# A nanobody against a Lysobacter DUF4440 protein

The starting design is a nanobody that lays its CDR3 loop across a helix and neighbouring strands of its target, a DUF4440 domain-containing protein from *Lysobacter enzymogenes*. All structures and effects described here are computer predictions, not measurements.

Target sequence: MNPTDPFFCEIVDTLAEIEYWLSGRAGNDALAPLLARFADAFSMISLSGDALDRAQIERFFRAGFGARPGLRIAIDEVRPLCAWDGGAALAYREIQTHGAGEPDVRRSTVVFERDDAGRIRWLRLHETAATP

Starting nanobody: DVQLVESGGGLVQPGGSLRLSCAASGDVFRIQEMGWYRQAPGKQRELVATISRNGLIYYADSVKGRFTISRDNAKNTVYLQMNSLRPEDTAVYYCNAAGLVDLFEIEDYWGQGTLVTVSS

Backbone model:
């Protein structure tokens, strides 16, 4: 995937901000910009198959400040699925590590939307557990 | 398992103060956030205040400036100091503890609730 593609950059930037937040390397003022990346109508399917909305994600991030010291999040296998004027869908693989522990791997499908100002917002996320 | 025991509810006049306590026991290392929710008769349960393990505090707008959440990590206990109480603060107050299960997933634990009544 072209590393200057705005949807690719959005995935990379958001996961980096999540990594910093959950690992405790962010300041308290980082929460509002992180939450602003998610659409008001954001929803997801978690690894356990639960449906979560934007309010539940907000609660997750509040509860999770610094909860995962040593967390690193890497992505690869980013693949565009489709694109239109108002958004795009992409797939990617996410690898999470915590120090010397075994990596957790998941595969995700994300749907993005653009607002009236052209800002990219996470609209939908579906995650499935993957073996390394 | 995590078990939560609330105390400190009661009857108080408008403008008065109460302090709620919630002690956590069991697998307390799993707890990443503790807080207080409340439920008035006929209404849905609503967030009042939270405090994370690392000290991040959040208040609902309706209680900012009047309520203070704090914790004693040695006792695994959180407190809610409620000042300038109003009749609309009347509710059952529930202690909550939250642990992270995975990315985006929370495991909740709840207390039995303690009644706060603000009435002349």
């Amino acid at each position: 995937m072209n590393p200057t593609d705005p949807f690719f950059c959005e995935i990379v930037d958001t996961l980096a901000e999540i990594e910093y937040w959950l690992s405790g390397r962010a300041g308290n003022d980082a929460l509002a910009p992180l939450l602003a990346r998610f659409a008001d109508a954001f929803s997801m399917i978690s690894l356990s198959g639960d449906a979560l909305d934007r309010a539940q994600i907000e609660r997750f991030f509040r509860a999770g400040f610094g909860a995962r010291p040593g967390l690193r999040i890497a992505i690869d296998e980013v693949r565009p699925l489709c694109a239109w004027d108002g958004g795009a869908a992409l797939a990617y693989r996410e690898i999470q590590t915590h120090g010397a522990g075994e990596p957790d791997v998941r595969r995700s499908t994300v749907v993005f939307e653009r607002d009236d100002a052209g800002r990219i917002r996470w609209l939908r996320l579906h995650e499935t557990a993957a073996t390394p | 398992d995590v078990q939560l025991v609330e105390s400190g509810g009661g009857l108080v006049q408008p403008g008065g103060s109460l302090r709620l306590s919630c002690a956590a026991s069991g697998d307390v290392f799993r707890i990443q956030e503790m807080g207080w929710y409340r439920q008035a008769p006929g209404k849905q349960r609503e967030l009042v205040a939270t405090i994370s393990r690392n000290g991040l505090i959040y208040y609902a707008d309706s209680v900012k400036g009047r309520f203070t959440i704090s914790r004693d990590n040695a006792k695994n206990t959180v407190y809610l100091q409620m000042n300038s109480l109003r009749p609309e603060d009347t509710a059952v107050y529930y202690c909550n503890a939250a642990g992270l299960v995975d990315l985006f997933e929370i495991e909740d634990y709840w207390g039995q609730g303690t009644l706060v009544t603000v009435s002349s």

Residues are numbered sequentially along each chain, not by an antibody scheme. The binder's CDR3 gathers around the target's Phe60, while CDR1 and CDR2 reach the end of that helix and the loop after it. The binder's Tyr37, Asn96 and Asp108 make polar contacts with the target's Arg59. Each variant is built on, and compared with, the best design so far, called the template.

## CDR3 along the helix

The binder's Leu103 rests on the target's Phe60. Does L103F compromise predicted binding?

No, it stays about the same, and the template is kept. The ring leaves Phe60 for the target's Ile18, Leu22 and Gln96, while the binder's Leu100 loses touch with Gly64. The gains and losses may simply cancel.

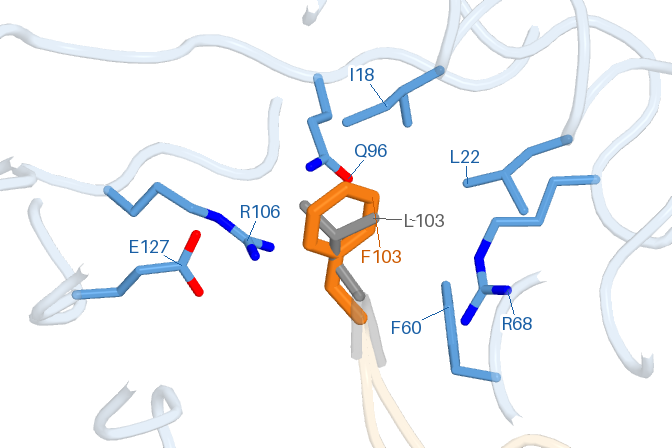
L103F near the target's Ile18, Leu22, Phe60 and Gln96, with the old side chain gray, the new one orange and target residues blue. The close-ups each come from a single predicted structure, whose polar contacts are dashed; some don't hold up in repeat predictions, and the text doesn't count them.

Ile106, also in CDR3, lies against the target's Arg59 and Phe60. Where does I106L stand relative to the template?

Far ahead in predicted binding, so it becomes the template. Leucine keeps both partners and adds Ala63, although the binder's Asn54, Leu56 and Asp102 give up contacts with the target loop. Branching one carbon farther from the backbone probably fits the helix surface better.

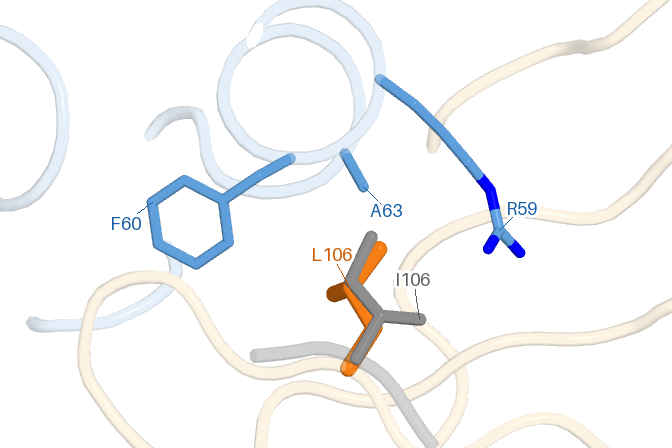
I106L with the target's Arg59, Phe60 and Ala63.

The binder's Leu100 now nestles among the target's Phe60, Ala63, Gly64, Ala67 and Arg68. If L100Y were the only difference, would binding remain the same?

No, it is predicted to fall sharply, and Leu100 stays. No reliable pose emerges, but a long, rigid tyrosine may be too bulky where the helix turns into the loop.

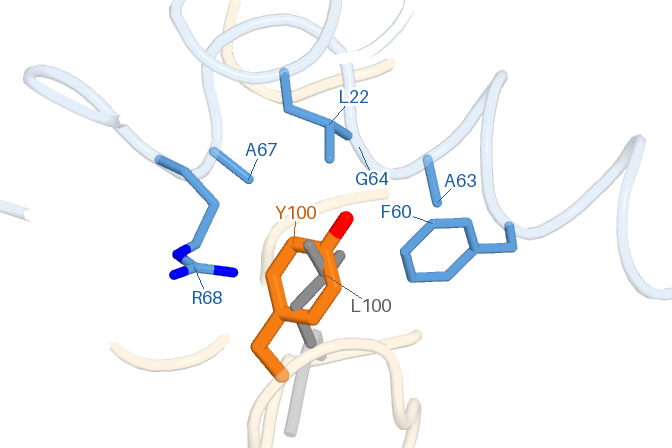
L100Y with the target's Phe60, Ala63, Gly64, Ala67 and Arg68.

Could L106D, replacing the leucine on the target's Arg59, Phe60 and Ala63, give a tighter hold?

No, the modelled hold is far looser, with no dependable placement, and leucine is retained. Despite the nearby arginine, a charged carboxylate is probably a poor cover for this largely nonpolar patch.

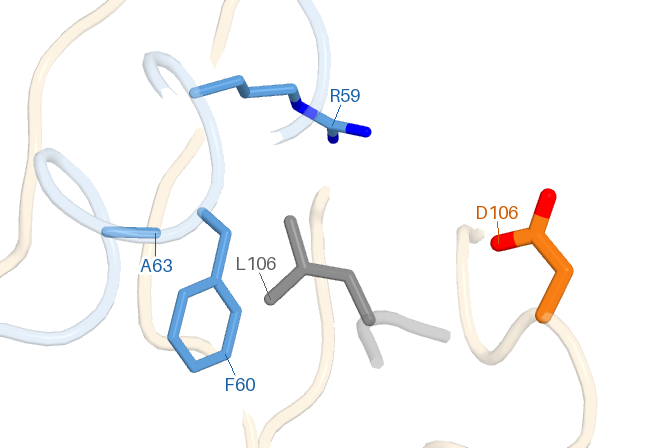
L106D, laid onto the earlier design's pose, with the target's Arg59, Phe60 and Ala63.

## The CDR2 edge and the hydrophobic pocket

Ser52 in CDR2 only grazes the target's Arg62 and Ala63. Does S52T compromise binding?

Yes, severely in the prediction, so serine stays. The pose becomes uncertain, and such light contacts do not explain the loss. The extra methyl might crowd the helix or disturb CDR2 itself.

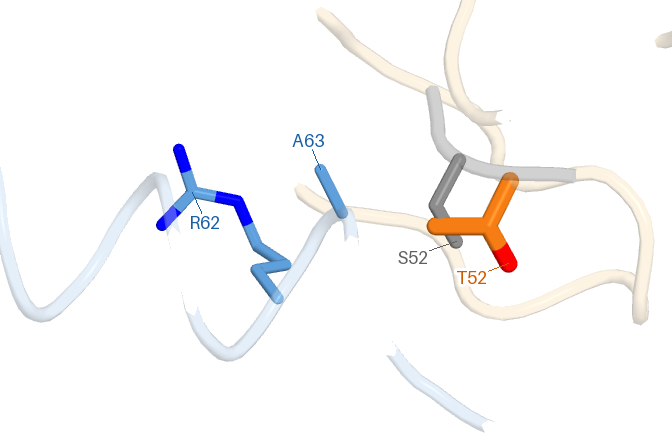
S52T beside the target's Arg62 and Ala63.

Phe104 in CDR3 sits in a pocket formed by the target's Met44, Ile57, Phe60, Phe61, Leu125 and Glu127. How does F104V compare with the template?

It falls far behind in computed binding and is dropped. No trustworthy pose is found. Valine is hydrophobic but probably too short to fill the space between helix and strands.

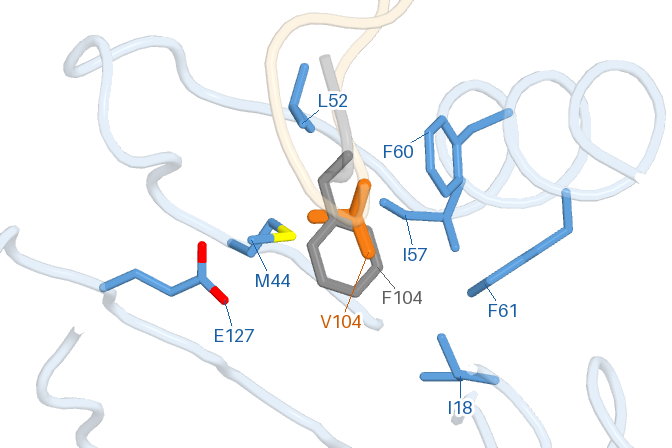
F104V with the target's Met44, Ile57, Phe60, Phe61 and Glu127.

Glu33 in CDR1 forms a salt bridge with the target's Arg59 and touches Ala63. The binder's Asp102 pairs with the target's Arg106 but lies near its Asp104, and the binder's Leu106 covers the helix. Would E33F/D102E/L106I leave binding unchanged?

No, a large decrease is predicted, and the template stands. The placement is unreliable. Returning to isoleucine undoes an earlier gain and Phe33 cannot form a salt bridge, but each mutation's share is unknown.

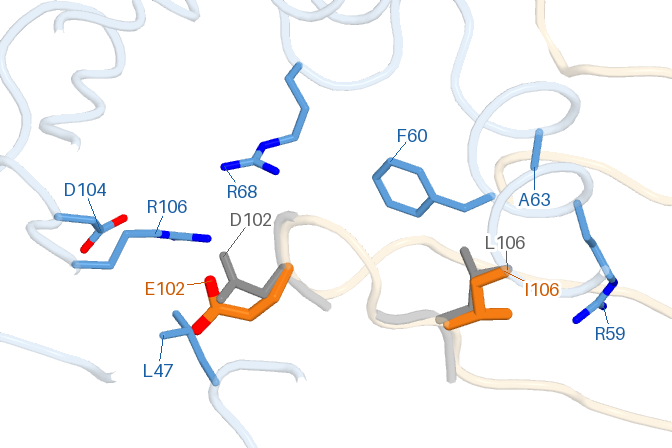
D102E and L106I with the target's Arg59, Phe60, Ala63, Asp104 and Arg106.

The binder's Leu100, Leu103 and Phe104 all touch the target's Phe60, from the helix end to the pocket. Could L100V/L103F/F104I tighten the grip?

No, the expected grip is much weaker, with no credible pose, and none is kept. L103F alone was neutral on the starting design, so suspicion falls on the smaller side chains at 100 and 104, without separating them.

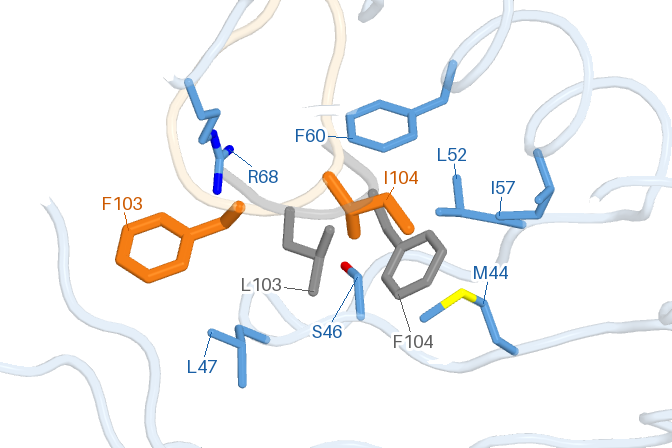
F104I and L103F with the target's Met44, Leu52, Ile57 and Phe60.

## The rim and floor of the site

The binder's Asp102 faces both the target's positive Arg106 and its negative Asp104. Does D102S compromise binding?

No, it strengthens predicted binding and joins the template. Serine only brushes the target's Leu47, Phe60, Arg68 and Arg106. The binder's Glu105 also loses its packing on Ser46 and nears the target's Asp50. Relief from repulsion by Asp104 may outweigh the lost salt bridge.

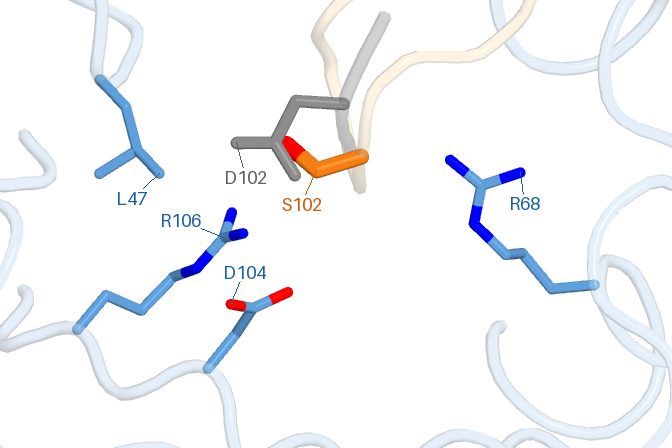
D102S with the target's Leu47, Arg68, Asp104 and Arg106.

Leu56 in CDR2 leans on the target's Trp21 and Asn28. Where does L56F place the design?

Well behind the template, with a large predicted loss, so leucine remains. There is no firm pose to inspect. Aromatic rings can pack well against tryptophan, but this one may lack room.

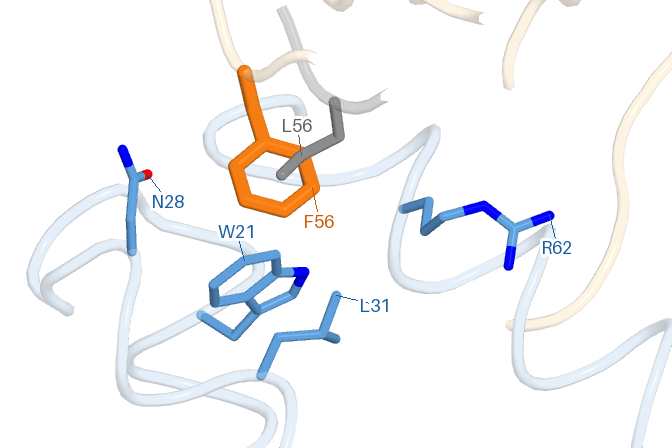
L56F with the target's Trp21, Asn28, Leu31 and Arg62.

With F104K as the only change, replacing the ring in the target's pocket around Met44, Phe61 and Leu125, would binding hold steady?

No, computed binding drops steeply, and the mutation is discarded. The pose is unresolved. Although the target's Glu127 offers an opposite charge, burying lysine among nonpolar residues probably costs too much.

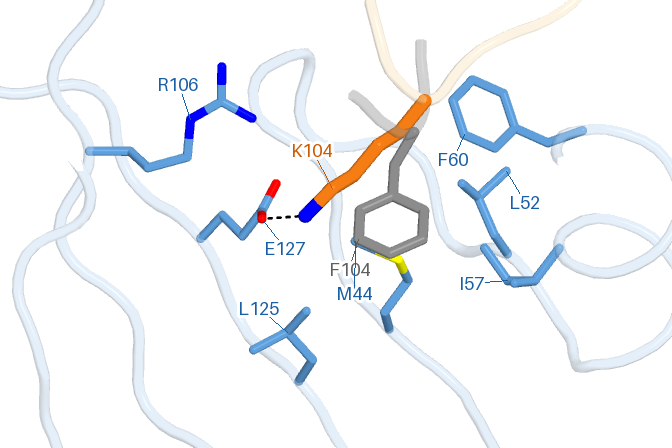
F104K with the target's Met44, Ile57, Phe60, Leu125 and Glu127.

Gln32 in CDR1 touches the target's Ala67, the binder's Ser52 skims Arg62 and Ala63, and its Asp108 forms a salt bridge with Arg59. Could Q32V/S52W/D108E hold the target more tightly?

No, the predicted hold is far looser, without a convincing pose, and the template is unchanged. Tryptophan is a plausible cause, since even threonine fared badly at 52, but the other mutations may contribute.

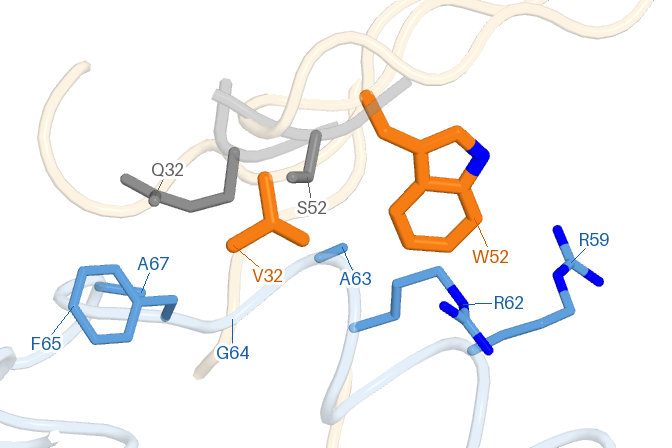
S52W and Q32V with the target's Arg62, Ala63, Phe65 and Ala67.

F104Y adds a hydroxyl to the binder's ring in the pocket beside the target's Phe60. Does it compromise binding?

Yes, predicted binding is weaker, though less drastically than with valine or lysine, and phenylalanine stays. Tyrosine keeps the other pocket contacts but loses Phe60. The binder's Leu100 slips off Arg68, and its Glu105 trades a hydrogen bond to the Leu47 backbone for packing on Ser46. The hydroxyl probably shifts the ring in a pocket best suited to a plain aromatic.

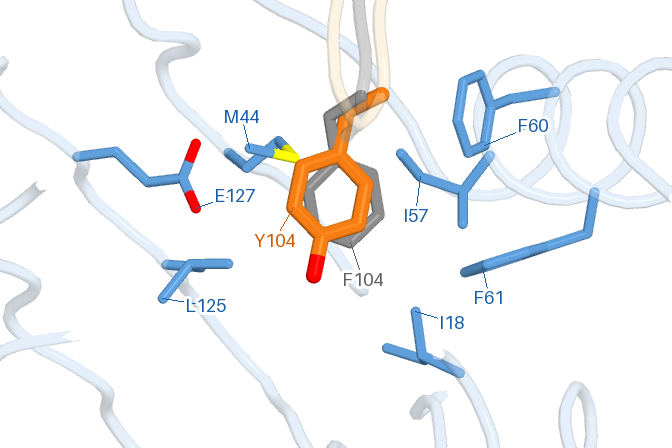
F104Y with the target's Met44, Ile57, Phe60, Phe61, Leu125 and Glu127.

## CDR1 and the end of the helix

The binder's Gln32 rests against the target's Ala67. Where does Q32N stand relative to the template?

Ahead in modelled binding, and it is carried forward. Asparagine keeps Ala67 and hydrogen-bonds to the backbone of the target's Ala63 and Phe65. Elsewhere, the binder's Glu33 loses its salt bridge to Arg59, and its Glu105 moves away from Asp50. The shorter side chain seems to put its amide just where backbone groups are available.

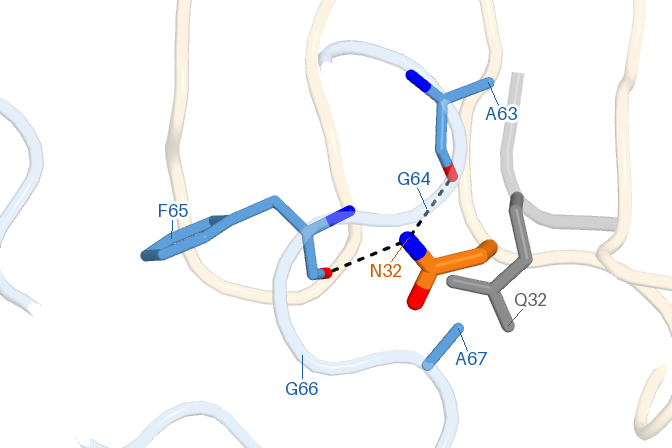
Q32N with the target's Ala63, Gly64, Phe65, Gly66 and Ala67.

The binder's Glu33 touches the target's Ala63, Tyr58 in CDR2 lies on Arg62, and Ala98 in CDR3 scarcely reaches Arg59 and Ala63. Would binding remain the same with E33Q/Y58H/A98V?

No, it is predicted to increase, and this variant becomes the template. Gln33 stays on Ala63, His58 adds a hydrogen bond while still resting on Arg62, and Val98 now packs against Ala63. A closer fit to the helix may explain the gain, but no single mutation can be credited.

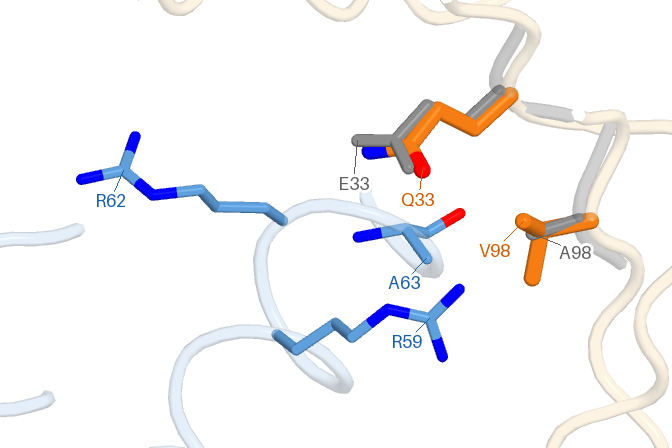
E33Q and A98V with the target's Arg59, Arg62 and Ala63.

## The whole interface

The best design overall carries Q32N/E33Q/Y58H/A98V/D102S/I106L. Its pose is confidently modelled, and its predicted binding is far better than that of the starting design.

Final nanobody: DVQLVESGGGLVQPGGSLRLSCAASGDVFRINQMGWYRQAPGKQRELVATISRNGLIHYADSVKGRFTISRDNAKNTVYLQMNSLRPEDTAVYYCNAVGLVSLFELEDYWGQGTLVTVSS

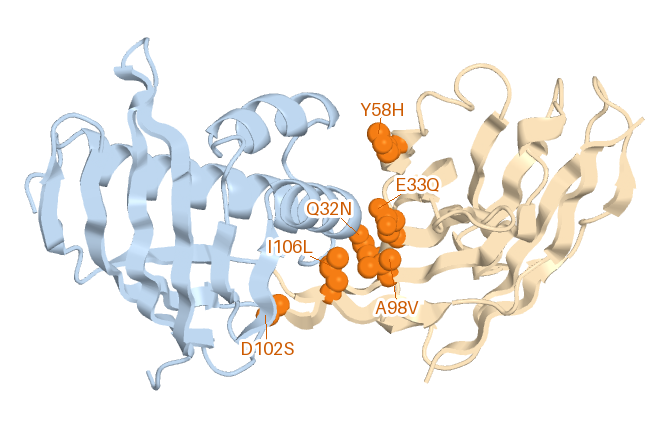
The final complex, with the target pale blue, the binder pale orange and side chains that differ from the start as orange spheres.

The predictions favor a closely fitted hydrophobic core around the target's Phe60: phenylalanine at binder position 104 in the pocket, and leucines at 100 and 106 along the helix. Position 103 appears to accept leucine or phenylalanine. In CDR2, they favor a small serine at 52 and leucine at 56 against the target's Trp21.

Around this core, they favor asparagine at 32 for backbone hydrogen bonds, a small neutral residue at 102, and Gln33, His58 and Val98 as a group. The binder's Tyr37 and Asp108 still engage the target's Arg59, and its Glu105 still bonds to Ser46 and Ser48, though none was tested alone.

They disfavor extra bulk at 52, 56 and 100, a smaller or more polar side chain at 104, and charge at 104 or 106, even with an opposite charge close by.